User: The target is the YgjP-like metallopeptidase domain-containing protein.

Target sequence: MDTLRYLTGYPPAVLEQVRALIAQDKLGAVLAQRYPERHTVRTDRQLYDYVKEMKERYMRSSPTLHKAIYDNHLQVVKHALGTHTAISRVHGSRLKASREIRIAAIFRDAPAPFLQMIVAHELAHLKEPEHDKAFYQLCHHMAPDYHQLEFDLRLYLTQLALSPRD

Starting nanobody sequence: QVQLVESGGGLVQAGGTLKLSCAASGSISSLYLMAWYRQAPGKQRELVASILRDGSTYYADSVKGRFTISKDNAENTLYLRMNSLKPEDTAVYYCKALRRTGIKSRTYWGQGTQVTVSS

Here is the predicted structure of the unmutated complex.
């Protein structure tokens, strides 16, 4: 299993810096120091309320959202990160009449800024289906420092994946 | 608990070779990283080399090309082969192992083995 699979596409110098942090046992500590705050969004109902509040605050003209849930079966796909996100996915098989957002369950226990970032990402897709300039402008509007959060989320996933669960 | 026992240290002339061993025992199935550190008198302990569960390795710049870290999974033994030794390699060498606990790691250290390189 590729240890740095969540960082595919980043420059070699960045990858070497991350390898050094892992080797020195510093990656977890840096993440814990930078992102100490947990969130209280635990249930699907709380997630829906969280997503709806953000949608109404930043995207009032966007289509109505019917559902938001944590999905235990949603996998983080390393290959899609080469295009900017696959942490959470609204699948194309969902019908227009039932717009929903699914968030990978790993975000239930993640630091609060990472939940904000992934929700911003999924909400932006309601208006911008492709990862173009407009999409990222909207993401940044909803989650300031979006690109730094995306990178740090990839580091977080890297740290969690260092050891398989026994 | 995890126990780490180093061996193989000693006195060697500059330019010489040594091979250090670290035998790991106990609850070792969850270890994701093993490493060699060293500490010279009056200095802070520094990373020498590490090996991840997937076999990928990392070396400090000061030892690249001279030292080789390896692990025998059947024997659960970590090795450090040190070639072209220099007086500045003189230090106590420590074995380290990491187990992941959430986002953080739990660290285990060995007792250390002395390496002395004479000029």
């Amino acid at each position: 299993m590729d240890t740095l699979r969540y960082l595919t596409g980043y420059p070699p110098a960045v990858l070497e810096q991350v390898r050094a942090l892992i080797a020195q046992d510093k990656l977890g500590a840096v993440l814990a120091q930078r992102y100490p705050e947990r969130h209280t969004v635990r249930t699907d109902r709380q997630l829906y309320d969280y997503v709806k509040e953000m949608k109404e605050r930043y995207m009032r003209s966007s289509p109505t959202l019917h559902k938001a849930i944590y999905d235990n079966h949603l996998q983080v796909v390393k290959h899609a990160l080469g295009t900017h996100t696959a942490i959470s996915r609204v699948h194309g098989s969902r019908l227009k009449a039932s717009r929903e957002i699914r968030i990978a369950a790993i975000f239930r226990d993640a630091p609060a800024p990472f939940l904000q970032m992934i929700v911003a990402h999924e909400l932006a897709h309601l208006k911008e289906p492709e990862h173009d300039k407009a999409f990222y402008q909207l993401c940044h509007h909803m989650a300031p420092d979006y690109h730094q959060l995306e990178f740090d989320l990839r580091l977080y996933l890297t740290q969690l994946a260092l050891s398989p669960r026994d | 608990q995890v126990q780490l026992v180093e061996s193989g240290g000693g006195l060697v002339q500059a330019g010489g070779t040594l091979k250090l061993s670290c035998a790991a025992s106990g609850s070792i199935s969850s270890l994701y990283l093993m490493a060699w550190y060293r500490q010279a008198p009056g200095k802070q302990r520094e990373l020498v080399a590490s090996i991840l569960r997937d076999g990928s390795t990392y070396y400090a710049d000061s030892v690249k090309g001279r030292f080789t870290i390896s692990k025998d999974n059947a024997e659960n033994t970590l090795y450090l082969r040190m070639n072209s030794l220099k007086p500045e390699d003189t230090a106590v060498y420590y074995c380290k192992a990491l187990r992941r606990t959430g986002i953080k790691s739990r660290t285990y250290w060995g007792q250390g083995t002395q390496v002395t390189v004479s000029s």

The structures and binding effects discussed here may be plausible, but all are computed and none is measured.

The first round changes the binder's tyrosine 58 to leucine, in CDR2 (numbering runs sequentially along each chain, with no antibody scheme). What happens?

Reply: This mutation is computed to be strongly unfavorable. Tyr58 rests against Ala20 and Ala23 on a target helix, and with leucine the nanobody has no reliably predicted placement. Alanines leave a helix face fairly flat, which may suit a broad ring better than a shorter, branched side chain.

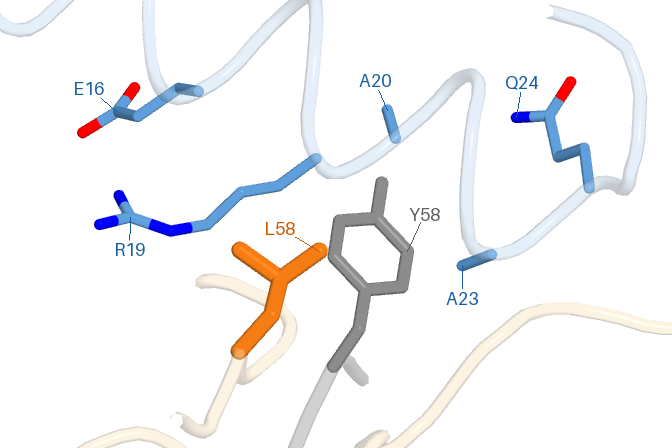
Tyrosine 58 to leucine, with the old side chain in gray, the new one in orange and target residues, including Ala20 and Ala23, in blue. Only one of the repeated predictions is pictured each time, with dashes for its possible hydrogen bonds; the discussion ignores those that don't recur across predictions.

User: What about isoleucine 103 to leucine, in CDR3?

Reply: The computed effect is neutral, so the starting design remains the incumbent. Ile103 lies against the target's Tyr156, Gln159 and Leu160, and its backbone hydrogen-bonds to Gln159. Leucine gives up that bond and Leu160 but reaches Leu31 and Ala32. The binder's Lys96 also loses its salt bridge to target Asp25. Gains and losses seem to cancel.

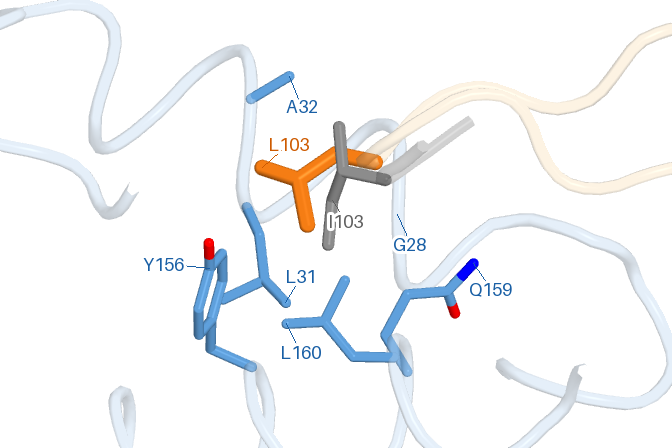
Isoleucine 103 to leucine, among target Leu31, Ala32, Tyr156, Gln159 and Leu160.

User: And tyrosine 58 to asparagine?

Reply: It is computed to be highly unfavorable, and no dependable complex emerges. A small polar amide probably cannot cover the target's Ala20 and Ala23 as the ring does.

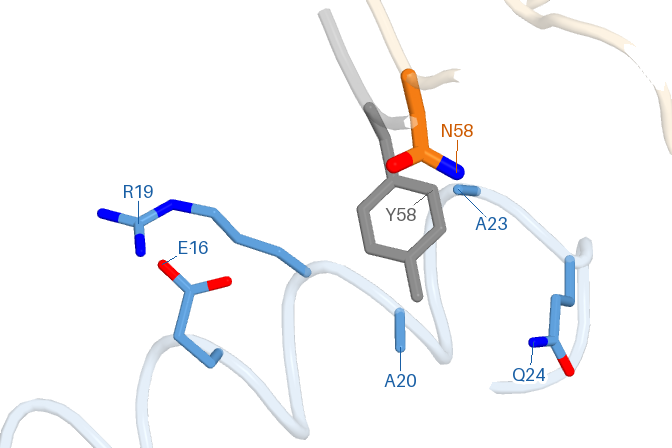
Tyrosine 58 to asparagine, beside target Arg19, Ala20 and Ala23.

User: How does leucine 98 to glutamine, in CDR3, fare?

Reply: Against the incumbent, it is computed to be very unfavorable. Leu98 touches the target's Asp25, whereas the glutamine variant cannot be placed with confidence. An amide could in principle bond to aspartate, but this longer side chain may not fit the space.

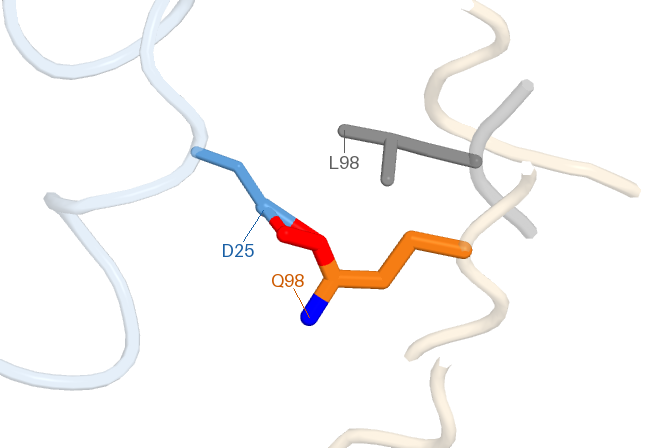
Leucine 98 to glutamine, next to target Asp25.

User: What does leucine 33 to tryptophan do in CDR1?

Reply: That mutation is computed to be sharply unfavorable. Leu33 sits against the target's Ile22 and Ala23. With tryptophan the binding geometry becomes uncertain, plausibly because the indole is too bulky so close to the helix.

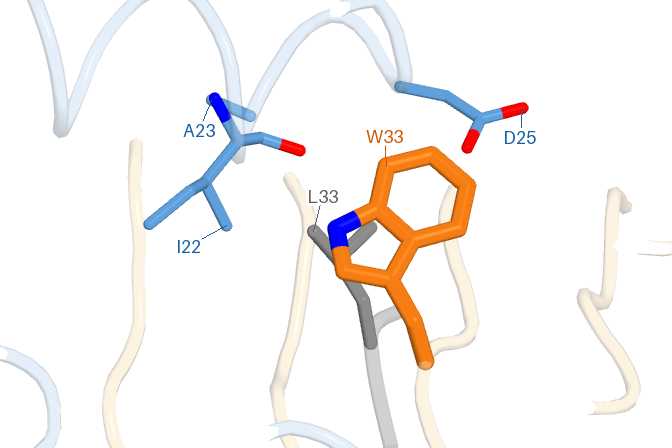
Leucine 33 to tryptophan, near target Ile22, Ala23 and Asp25.

User: And glycine 102 to asparagine, in CDR3?

Reply: By a wide margin, it is computed to be unfavorable. Gly102 only grazes the target's Leu160, and the variant has no trustworthy pose, so contacts do not explain the result. The loop may need a backbone shape that glycine adopts more easily.

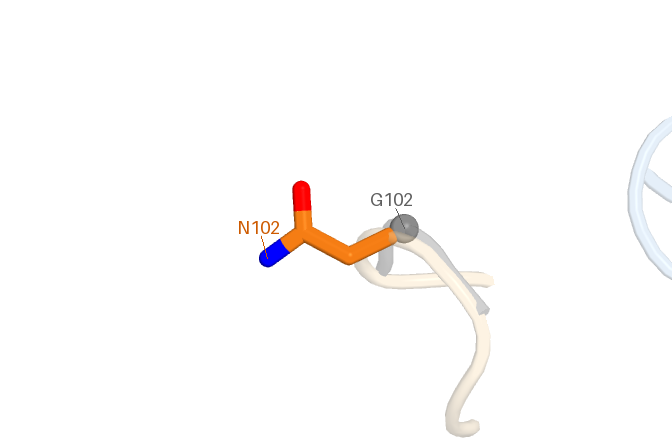
Glycine 102 to asparagine, with no target residue close enough to draw.

User: What comes of leucine 33 to glutamate?

Reply: Glutamate is computed to be strongly unfavorable here. Leucine's packing against target Ile22 and Ala23 gives way to an unsettled complex. One likely cause is repulsion between the new negative charge and the target's nearby Asp25.

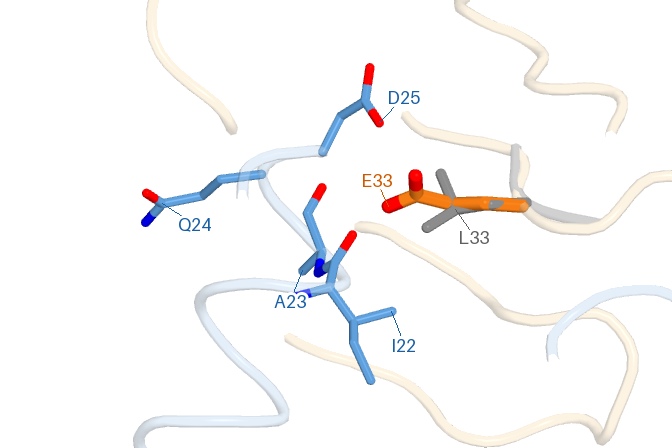
Leucine 33 to glutamate, laid onto the earlier design's pose, with target Ile22, Ala23, Gln24 and Asp25.

User: How about tyrosine 58 to phenylalanine?

Reply: It is computed to be unfavorable, though less so than leucine or asparagine. The ring still covers the target's Ala20 and Ala23, but binder Lys96 loses its salt bridge to target Asp25. Together, these variants suggest that the ring does much of the work and that the hydroxyl also helps, although no specific bond explains how.

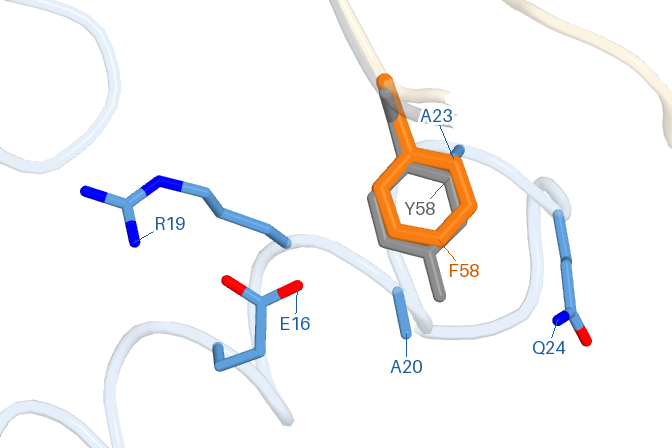
Tyrosine 58 to phenylalanine, beside target Arg19, Ala20 and Ala23.

User: This round takes serine 105 to threonine, in CDR3. What is the result?

Reply: The mutation is computed to be very unfavorable. Ser105 hydrogen-bonds to the target's Asp25, and although threonine keeps a hydroxyl, it yields no convincing bound arrangement. Its extra methyl group may crowd the site or strain the loop.

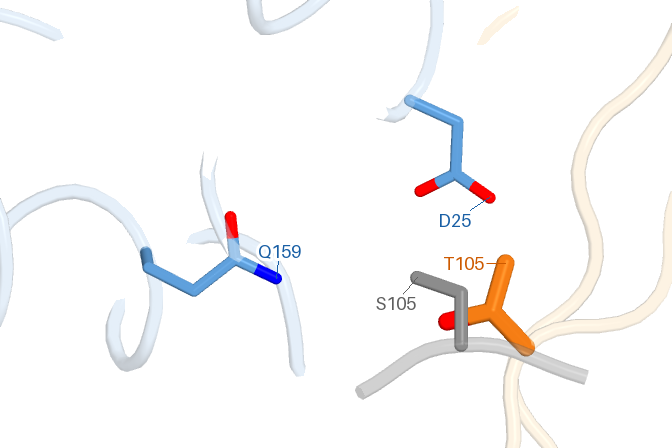
Serine 105 to threonine, with target Asp25 and Gln159.

User: And serine 105 to isoleucine?

Reply: This too is computed to be highly unfavorable, again without a reliable pose. Isoleucine has no hydroxyl to offer target Asp25. Since threonine has one and fares badly as well, their shared branching near the backbone is the likelier problem.

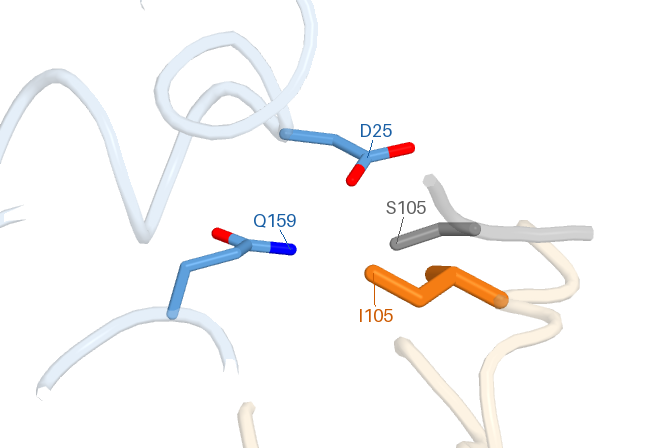
Serine 105 to isoleucine, with target Asp25 and Gln159.

User: What about leucine 98 to alanine?

Reply: Alanine is computed to be strongly favorable, and this design becomes the incumbent. Leucine presses against the target's Asp25, while alanine only brushes it. The binder's Tyr32 gains a hydrogen bond to Asp25, and its Leu33 loses contact with target Ile22. A smaller side chain probably gives the aspartate room to meet polar partners, which would also fit the glutamine result.

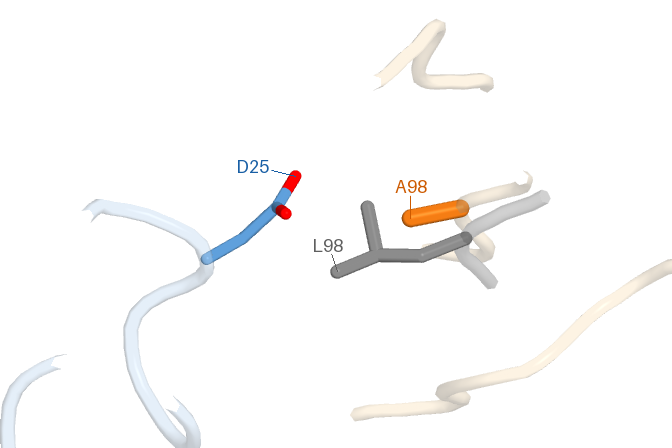
Leucine 98 to alanine, next to target Asp25.

User: With Ala98 carried forward, what does serine 50 to glycine do in CDR2?

Reply: It is computed to be unfavorable. Ser50 lightly touches the target's Ala23, and glycine makes no consistent contact. Binder Leu33 and Leu52 pick up target Asp25 and Thr3 respectively, while binder Tyr58 loses target Arg19. Glycine may loosen the strand that supports CDR2.

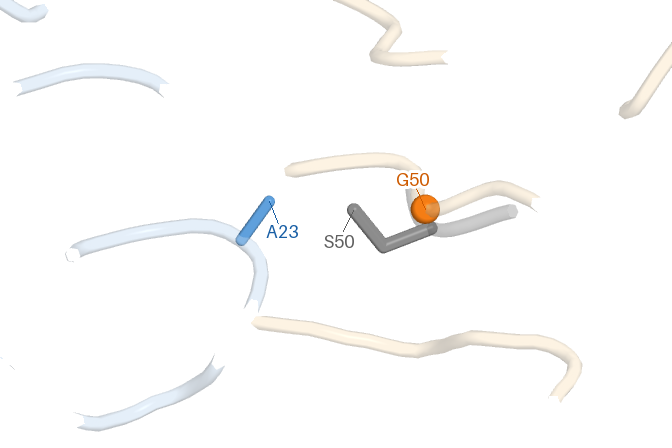
Serine 50 to glycine, near target Ala23.

User: How does isoleucine 103 to leucine fare on this incumbent?

Reply: Once more it is computed to be neutral, and Ile103 stays. Leucine keeps the target's Leu31, Tyr156 and Gln159 and adds Gly28 and Ala32, but loses Leu160 and the backbone bond to Gln159. Among other shifts, binder Ser56 gains a hydrogen bond to target Thr3, and binder Leu47 leaves target Gln24. The patch appears to accept either hydrophobic isomer.

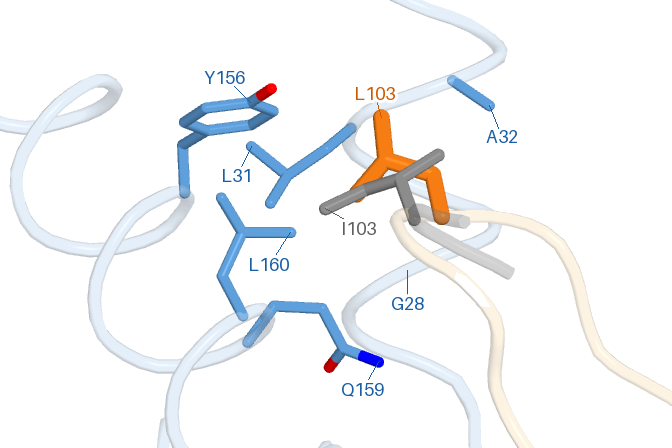
Isoleucine 103 to leucine, among target Gly28, Leu31, Ala32, Tyr156, Gln159 and Leu160.

User: And threonine 101 to serine, in CDR3?

Reply: Little difference is computed, so the incumbent stands. Neither residue holds a steady contact with the target. The binder's Arg100 loses its hydrogen bond to the backbone of target Leu160, apparently at little cost.

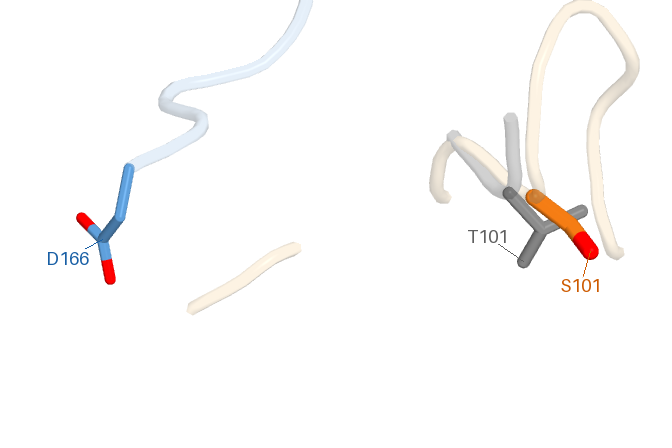
Threonine 101 to serine, with target Asp166.

User: What happens with leucine 33 to proline?

Reply: Proline is computed to be severely unfavorable. The residue's contact moves from target Ala23 to Asp25, and Asp25 loses both its hydrogen bond from binder Tyr32 and its salt bridge with Lys96. New links from binder Arg100 to Asp25 and from Ser50 to the Ala23 backbone do not compensate. The rigid ring may distort CDR1 and shift the interface.

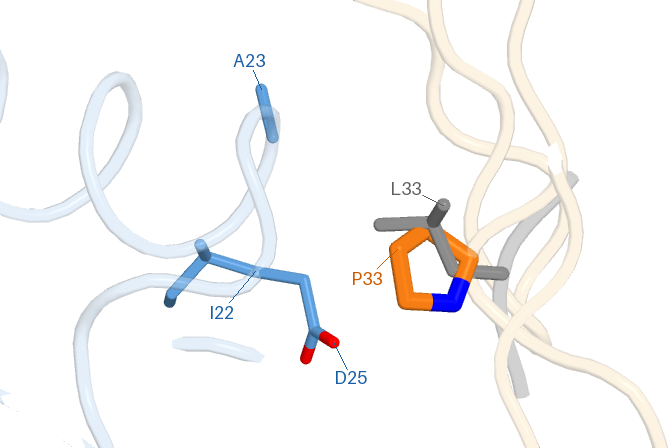
Leucine 33 to proline, near target Ile22, Ala23 and Asp25.

User: How about threonine 57 to isoleucine, in CDR2?

Reply: This mutation is computed to be neutral and is not kept. Neither side chain engages the target consistently, which probably explains the tolerance. The neighboring Ser56 gains a hydrogen bond to target Thr3 without evident benefit.

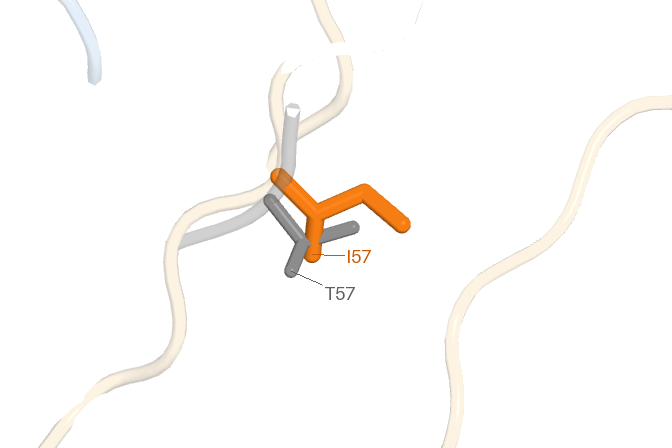
Threonine 57 to isoleucine, with no target residue close enough to draw.

User: What does leucine 33 to asparagine do?

Reply: It is computed to be favorable, so Asn33 joins Ala98 in a new incumbent. Where leucine simply leans on target Ala23, asparagine hydrogen-bonds to both the Ala23 backbone and Asp25. Binder Lys96 gains a bond to the backbone of target Gln24, and binder Leu52 and Ala98 settle against Thr3 and Asp25 respectively, although Ser105 loses its bond to Asp25. A compact, uncharged hydrogen-bond donor seems to suit these oxygens at the helix end, and tryptophan, glutamate and proline each lack part of that combination.

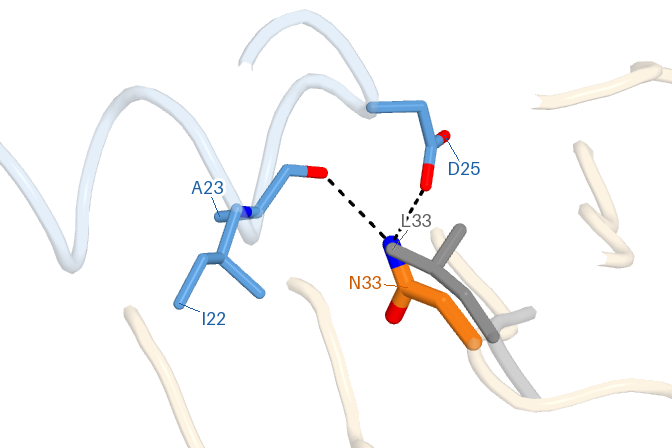
Leucine 33 to asparagine, near target Ile22, Ala23 and Asp25.

User: And lysine 104 to leucine, in CDR3?

Reply: The outcome is computed to be essentially unchanged, and Lys104 stays. Lysine lies against the target's Ala32, while leucine only skims Gly28, Ala29, Ala32 and Gln159. The positive charge seems to matter little here.

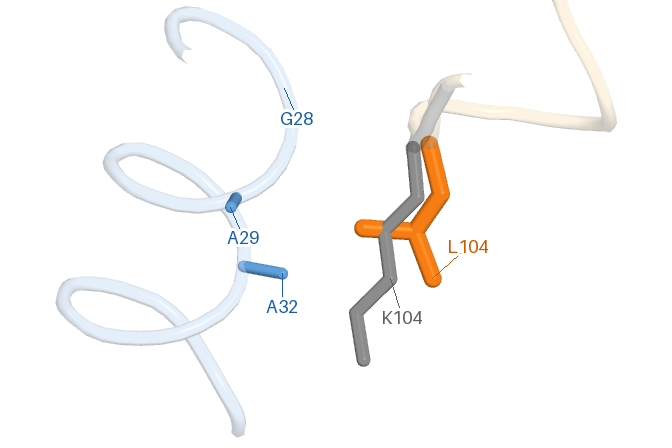
Lysine 104 to leucine, beside target Gly28, Ala29 and Ala32.

User: Which design is best overall, and what does this target want from a binder?

Reply: The best design carries leucine 98 to alanine and leucine 33 to asparagine. It is computed to be far more favorable than the start, with a confidently predicted interface.

Final sequence: QVQLVESGGGLVQAGGTLKLSCAASGSISSLYNMAWYRQAPGKQRELVASILRDGSTYYADSVKGRFTISKDNAENTLYLRMNSLKPEDTAVYYCKAARRTGIKSRTYWGQGTQVTVSS

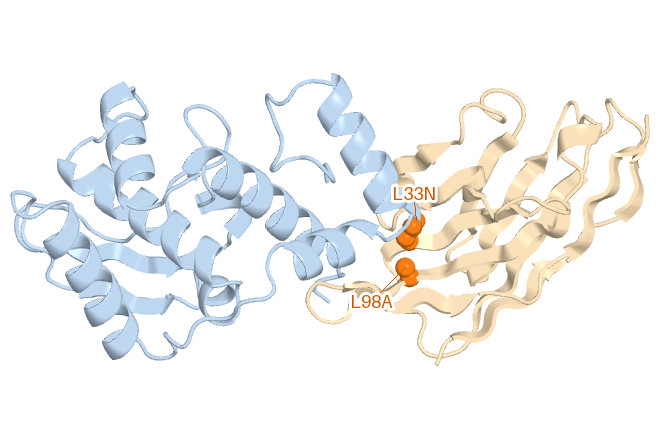
The whole final complex, with the target in pale blue, the binder in pale orange and the changed side chains, Asn33 and Ala98, as orange spheres.

The predictions favor an uncrowded, polar setting for the target's Asp25. The binder supplies hydrogen bonds from Tyr32 and Asn33, a salt bridge from Lys96 and a small side chain at position 98. Asn33 and Lys96 also bond to the adjoining target backbone.

Along the target helix beside Asp25, they favor tyrosine at binder position 58, covering Arg19, Ala20 and Ala23, with the binder's Leu47, Ser50 and Leu52 packed nearby. The target patch around Leu31, Tyr156 and Gln159 takes either isoleucine or leucine at position 103. Binder Asp54 and Arg100 add modelled hydrogen bonds to target Thr3 and the Leu160 backbone, though neither position is varied. Glycine is preferred at 102 and serine at 105, which in the final design bonds to target Gln159. Positions 57, 101 and 104 tolerate the mutations tried.

The predictions argue against losing the ring or hydroxyl at 58, a long side chain at 98, glycine at 50, branching near the backbone at 105, and great bulk, negative charge or proline at 33.